Researcher: The target is a putative zinc ribbon domain-containing protein from Chitinophagaceae, and the binder is a 73-residue minibinder.

Target sequence: MKNRQLCQSCSMPIEDPVLRGTQKDGSKSSEYCKYCYQDGAFVDPALTLDEMRSIVIRKMEENKIPEDIIEVAVSSLPHLKRWNQASLKR

Starting design: NKVTAADIPTPAGRALYRRLFAELGLVVYVDYYYEILVEINGPGVPERTRRTYRRAQREKRRLVRLIARLEAQ

Structure prediction before any mutation:
């Protein structure tokens, strides 16, 4: 029940290796999902945090996910490695 | 779960495989964030949200079975 392994770009849980992205050598990423990260690089490296929020919201609304779940998921995004400025040197 | 869509022999099977994993990703999202929401709100979690969680659990089991069938081909 503790923290699960999450995509550090979109917060999707990625404990199932099928959902993980790939490193340049073809092995599975431990940090990013297949929709965000392939061949050692982000699928859309220019994507902004605000655009990622919109993508998550739209996908969940299309699938009728309650807004309270959506709010929790979206509020987690700024803390992920991809978007967190504190994870960068300086 | 070493199988990828490329290992599925037909185009229709590959499209179904990709769709099933997109749906599984959503179900896993709902499951995780439902647990967090229950920790925050406890008994205040709305019944609509609880119904969504129960539906997601049923879908997860169905998706796992379908994916296993495709992988066994």
């Amino acid at each position: 029940m503790k923290n699960r392994q999450l995509c550090q770009s979109c917060s999707m849980p990625i404990e199932d290796p099928v959902l993980r992205g790939t490193q340049k050598d073809g092995s599975k990423s431990s940090e990013y999902c297949k929709y965000c990260y392939q061949d050692g690089a982000f699928v859309d490296p220019a994507l902004t945090l605000d655009e990622m929020r919109s993508i998550v919201i739209r996908k969940m609304e299309e699938n009728k996910i309650p807004e309270d779940i959506i709010e929790v998921a979206v509020s987690s995004l700024p803390h992920l490695k991809r978007w967190n400025q504190a994870s960068l040197k300086r | 779960n070493k199988v990828t869509a490329a290992d599925i022999p037909t185009p229709a099977g590959r499209a179904l495989y990709r769709r099933l994993f997109a749906e599984l990703g959503l179900v896993v999202y709902v499951d995780y964030y439902y647990e967090i929401l229950v920790e925050i709100n406890g008994p205040g979690v709305p019944e609509r949200t609880r119904r969504t969680y129960r539906r997601a659990q049923r879908e997860k089991r169905r998706l796992v079975r379908l994916i296993a069938r495709l992988e066994a081909q």

How does this design sit on the target?

Modeller: It has no reliably predicted placement. All the structures and binding effects we discuss are computed, with none measured in a laboratory. Each trial is compared with the baseline, meaning the best design so far.

Researcher: Would Ile36→Gly/Leu37→Arg be a step backward for this binder?

Modeller: Yes, predicted binding worsens, so the baseline stays. Two hydrophobic side chains in the binder's first helix give way to a flexible glycine and a charged arginine. Glycine may weaken the helix, but neither design is placed well enough to reveal contacts.

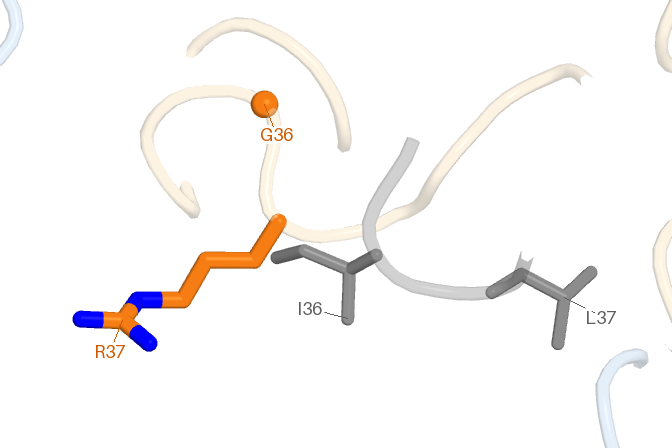
Ile36→Gly/Leu37→Arg, with the old binder overlaid on the new pose, old side chains gray and new orange; target residues, blue in close-ups, are too distant to appear. Only one of the repeated predictions is pictured each time, with dashes for its possible hydrogen bonds; the discussion ignores those that don't recur across predictions.

Researcher: Does the binder bind better with Leu37→His alone?

Modeller: No, it is predicted to bind worse. Histidine is more polar than leucine, so this first-helix position may prefer a hydrophobic residue, though the placement remains too uncertain to say.

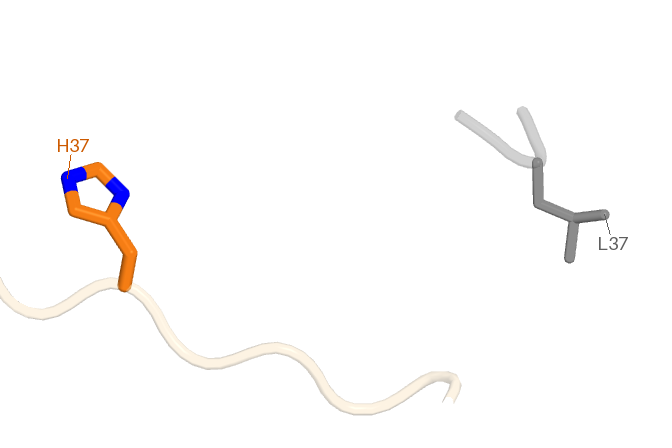
Leu37→His, with the old binder overlaid on the new pose and no target residue near enough to draw.

Researcher: Is Tyr29→Leu/Thr49→Trp an upgrade over the baseline?

Modeller: No, the prediction is a sideways move, and neither replacement is kept. The first helix loses an aromatic side chain while the second gains one. Without a dependable pose, I cannot tell whether both are harmless or their effects cancel.

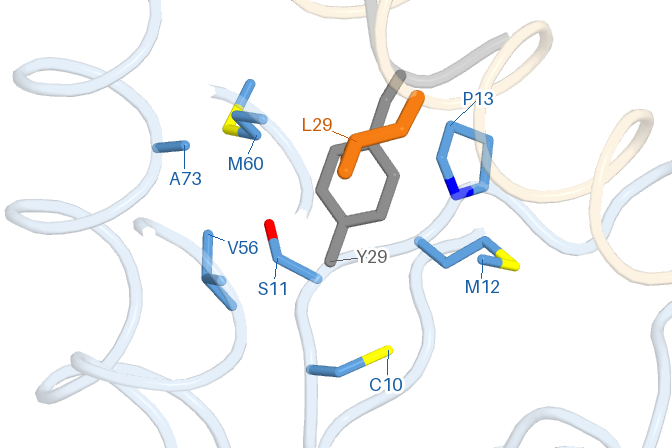
Tyr29→Leu, with target residues including Cys10, Ser11, Met12 and Met60.

Researcher: Would Tyr32→Gly/Ile36→Trp hurt how the binder sticks?

Modeller: Yes, it's predicted to hurt. The first helix loses a ring at 32 and gains a bulky one at 36. Either a looser helix or crowding could be responsible, but there are no trustworthy contacts to decide.

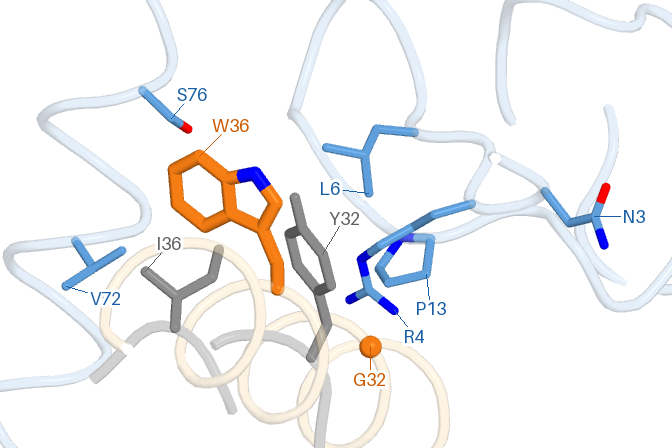
Tyr32→Gly/Ile36→Trp, with target residues including Arg4, Leu6, Pro13 and Val72.

Researcher: Is binding lower or higher after Thr52→Phe?

Modeller: Higher, by prediction, and this becomes the baseline. The binder now has a well-defined pose, with Phe52 on its second helix resting against target Lys64, Ile65 and Pro66. The ring plausibly covers the nonpolar parts of this loop better than a small threonine can.

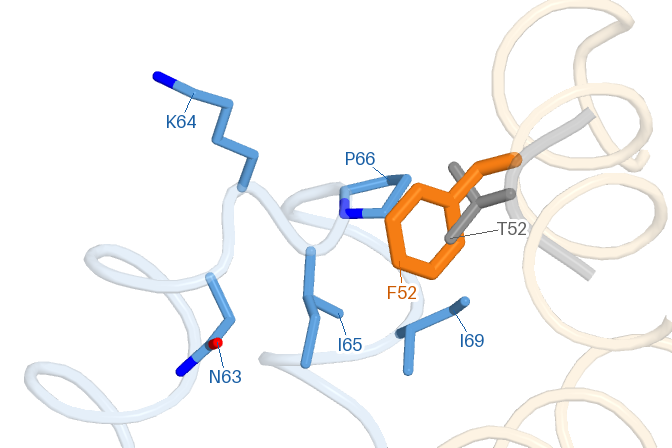
Thr52→Phe beside target Lys64, Ile65 and Pro66.

Researcher: Does Thr49→Tyr enhance binding?

Modeller: No, it greatly reduces predicted binding. In the baseline, the second helix's Thr49 lies against target Pro66, Asp68 and Ile69 and hydrogen-bonds to Asp68. With tyrosine, the whole placement becomes uncertain. Losing that close fit may be the cost, which could explain why the earlier tryptophan variant showed no penalty in a binder with no settled pose to lose.

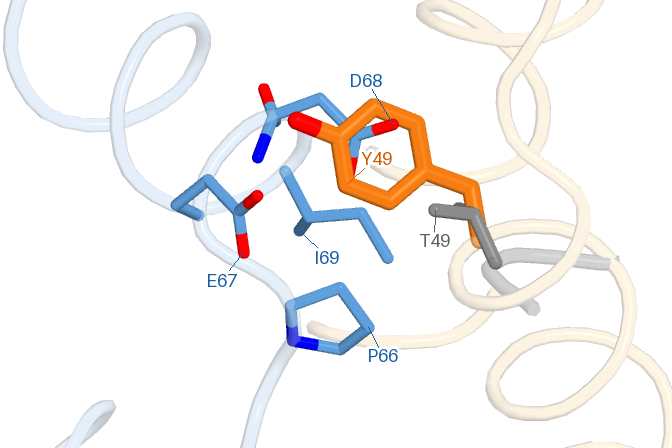
Thr49→Tyr overlaid on the earlier pose, with target Pro66, Glu67, Asp68 and Ile69.

Researcher: Would Lys2→Arg/Phe52→Ser be a step backward?

Modeller: Yes, modelled binding worsens. Binder position 2, in a loop, makes no consistent contact with either side chain. Ser52 keeps target Pro66 but loses Lys64 and Ile65, while binder Phe21 picks up target Lys34. The missing ring is the likelier cause, although the pair doesn't isolate it.

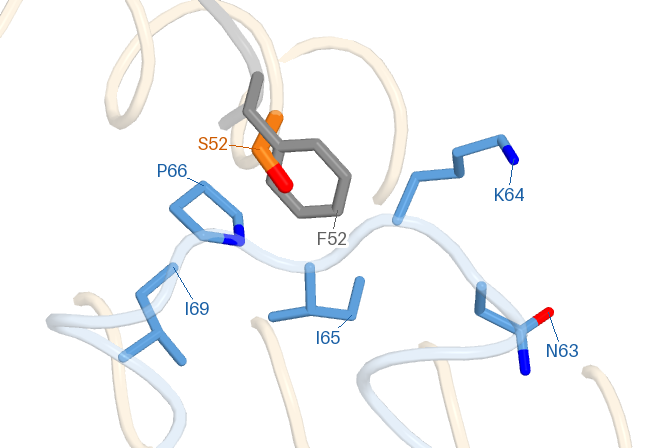
Phe52→Ser beside target Lys64, Ile65 and Pro66.

Researcher: Does the binder bind better with Ala22→Trp?

Modeller: No, the prediction is about the same, so alanine stays. Ala22, on the first helix, only grazes target Tyr35, whereas tryptophan lies against Tyr35 and Lys59. The added contact brings no evident benefit.

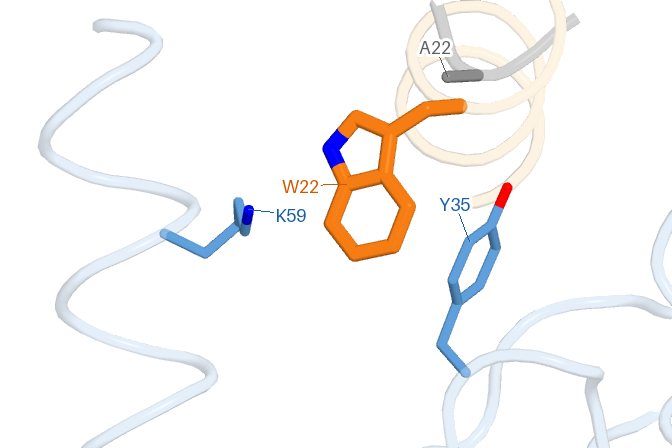
Ala22→Trp with target Tyr35 and Lys59.

Researcher: Is Phe21→Val an upgrade?

Modeller: Yes, a large predicted upgrade, and it joins the baseline. Both side chains contact target Val18 from the first helix, but with valine, binder Leu24 also reaches target Leu19. A smaller residue may let the helix settle more comfortably, though the contact change is modest for so large a gain.

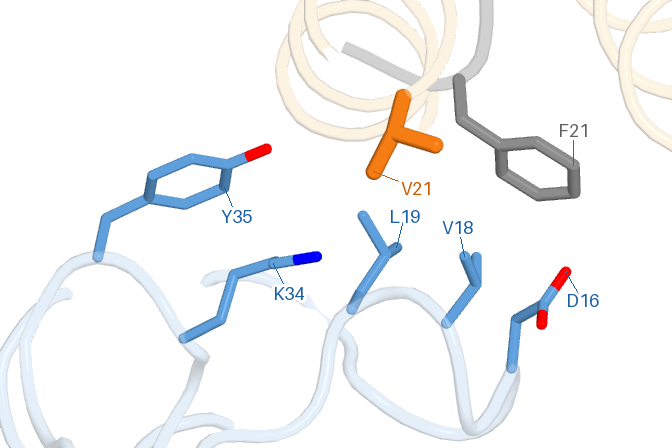
Phe21→Val with target Asp16, Val18, Leu19, Lys34 and Tyr35.

Researcher: Would Phe52→Arg hurt binding?

Modeller: Yes, it's expected to hurt. Arginine gives up target Lys64 and Ile65 and only brushes Pro66. Binder Thr49 also loses its contact with target Pro66 and its hydrogen bond to Asp68. The first helix gains contacts with target Leu19 and Ile69, but a flexible, charged chain seems a poor substitute for the ring.

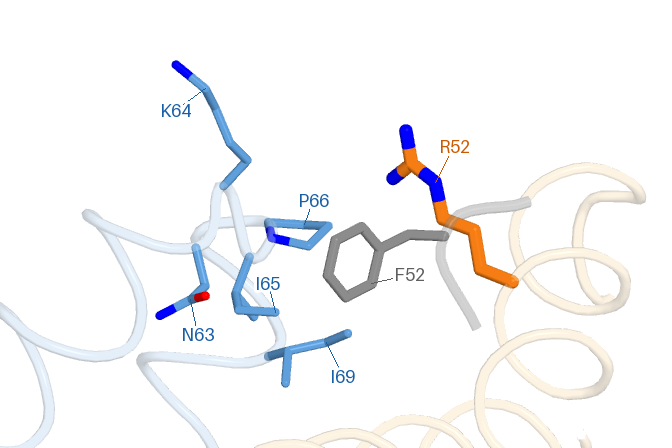
Phe52→Arg beside target Lys64, Ile65 and Pro66.

Researcher: Is binding lower or higher after Lys2→Asn/Asp31→Glu?

Modeller: Predicted binding is higher, and both replacements carry forward. Binder position 2 trades a glancing contact with target Pro17 for one with Lys28. On the first helix, Asp31 skims target Arg4, while Glu31 has no consistent partner here. These contacts don't explain the gain.

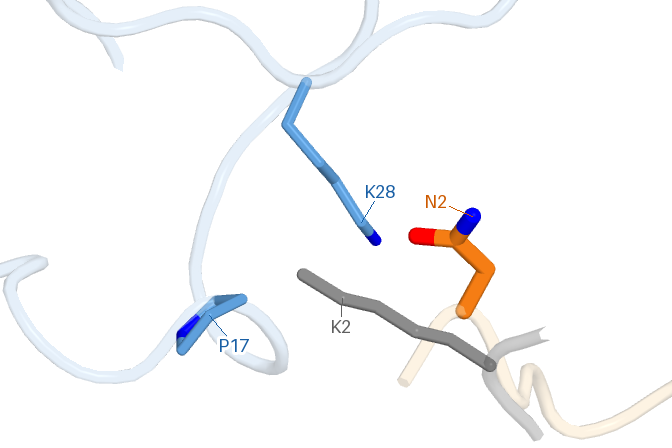
Lys2→Asn with target Pro17 and Lys28.

Researcher: Does Tyr29→Phe/Thr49→Ser enhance binding?

Modeller: No, computed binding is essentially unaltered, and the baseline stays. Lacking the hydroxyl, Phe29 loses the hydrogen bond to target Cys10's backbone, but sits against Ser11, Met12, Met60 and Ala73. Ser49 touches less of the target yet retains Pro66 and the hydrogen bond to Asp68. The ring at 29 and hydroxyl at 49 may preserve what matters.

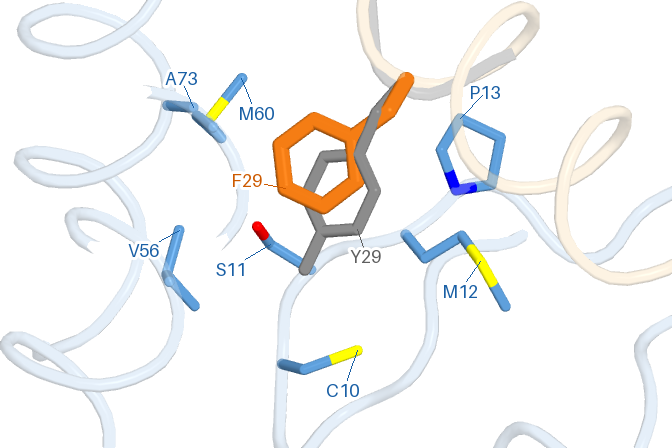
Tyr29→Phe among target Cys10, Ser11, Met12, Met60 and Ala73.

Researcher: Would Glu35→Ala be a step backward?

Modeller: Yes, predicted binding worsens. Glu35, on the first helix, forms a salt bridge with target Arg4, whereas alanine merely grazes target Met1. Other contacts shift along the helix, but losing the charge pair is the simplest explanation.

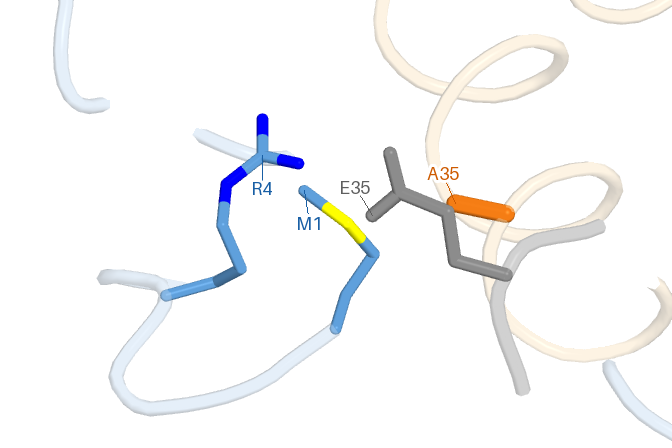
Glu35→Ala with target Met1 and Arg4.

Researcher: Does the binder bind better with Phe52→Tyr?

Modeller: No, worse in the prediction. Tyrosine adds only a hydroxyl, yet its ring no longer holds against target Lys64, Ile65 and Pro66. Binder Leu26 also loses target Ile65, although Glu31 gains a salt bridge to target Arg4. The site may not accommodate a longer ring side chain with a polar tip.

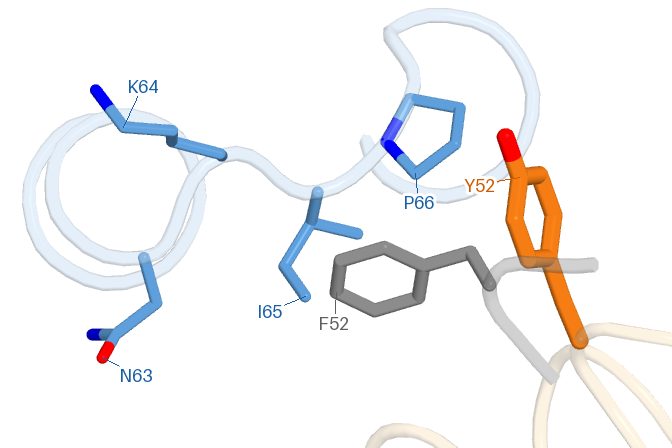
Phe52→Tyr with target Asn63, Lys64, Ile65 and Pro66.

Researcher: Is Val21→Ser/Tyr33→Asp an upgrade over the baseline?

Modeller: Yes, a predicted upgrade, and both are kept. Ser21 exchanges contact with target Val18 for a hydrogen bond to Lys34 and a backbone hydrogen bond to Tyr35. Further along the first helix, Asp33 loses tyrosine's hydrogen bonds to target Ser11 and Ser76 but stays against Val72 and Ala73. Binder Val3 gains a backbone hydrogen bond to target Lys28, and binder Leu24 meets target Asp16. The new bonds may outweigh the lost ones, but neither replacement can be credited alone.

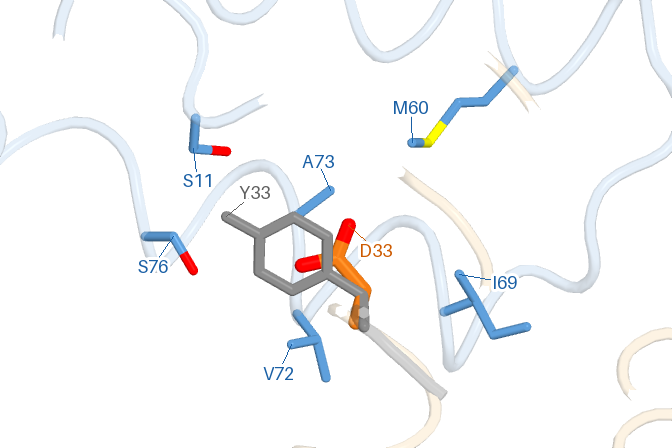
Tyr33→Asp with target Ser11, Val72, Ala73 and Ser76.

Researcher: Would Asp33→Lys hurt how the binder sticks?

Modeller: Yes, it's predicted to hurt badly. Lysine keeps target Val72 and Ala73, adds Ile69 and hydrogen-bonds to Ser11. Elsewhere, however, binder Val3 and Ser21 lose their hydrogen bonds to target Lys28 and Lys34, and binder Leu26 leaves target Ile65. Accommodating the long, positive side chain may shift the binder at the expense of distant contacts.

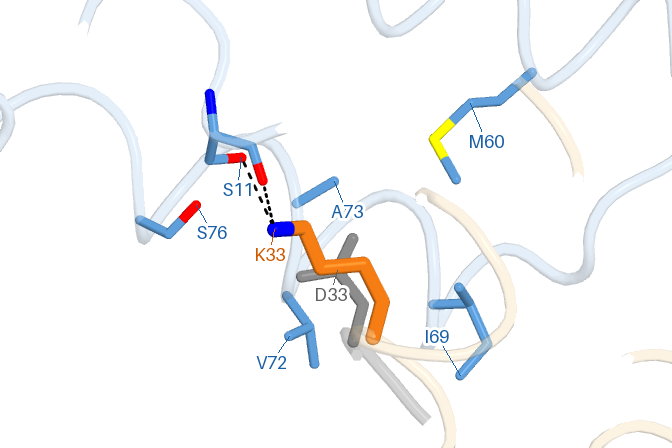
Asp33→Lys with target Ser11, Ile69, Val72 and Ala73.

Researcher: Is binding lower or higher after Ala22→Met?

Modeller: Neither; predicted binding is essentially the same, and alanine stays. Methionine keeps the backbone hydrogen bond to target Tyr35 and adds packing against Tyr35 and Lys59. As with tryptophan, a larger side chain here seems to add little.

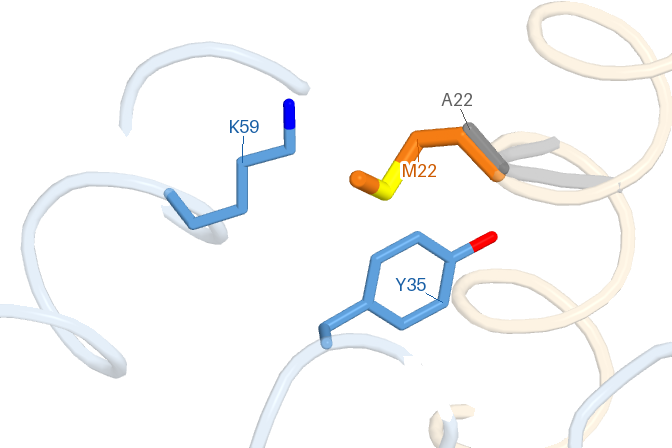
Ala22→Met with target Tyr35 and Lys59.

Researcher: Which design ranks best overall?

Modeller: The one carrying Lys2→Asn/Phe21→Ser/Asp31→Glu/Tyr33→Asp/Thr52→Phe relative to the start. It is predicted to bind far better than the starting design, with a confidently modelled interface.

Final design: NNVTAADIPTPAGRALYRRLSAELGLVVYVEYDYEILVEINGPGVPERTRRFYRRAQREKRRLVRLIARLEAQ

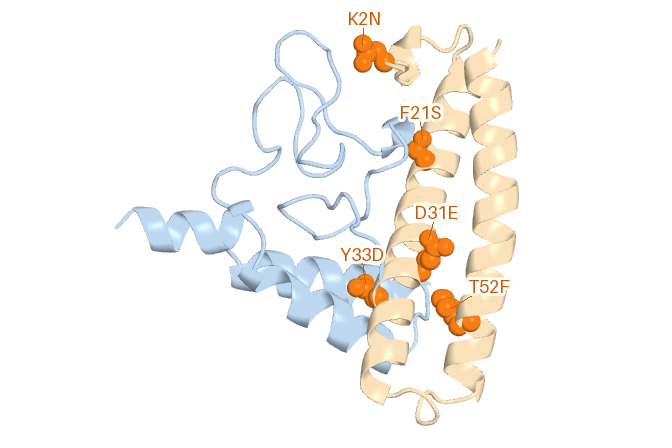
The final complex, with the target pale blue, the binder pale orange and side chains that differ from the start as orange spheres.

Researcher: What does this target want from a binder?

Modeller: The predictions favor a long first helix carrying most of the interface. Its aromatic Tyr29 sits against target Cys10, Ser11, Met12 and Met60, and phenylalanine appears tolerable there. Acidic Glu35 pairs with target Arg4, joined in the final design by Glu31. Binder Tyr32 covers target Leu6 and Pro13, while hydrophobic Ile36 and Leu37 meet target Val72. Position 21 does better with a small residue, and the best combination has serine there with aspartate at 33.

On the second helix, the predictions favor phenylalanine at 52 against the target's Lys64 to Pro66 loop, and a small hydroxyl-bearing residue at 49 to bond with target Asp68.

They argue against lysine at binder position 33, tyrosine at 49, polar or charged replacements at 52 and removal of the acid at 35. Less certainly, they discourage disturbing 32, 36 and 37. Extra bulk at 22 adds contact without improving predicted binding, so a new contact is best judged alongside what happens to the rest of the interface.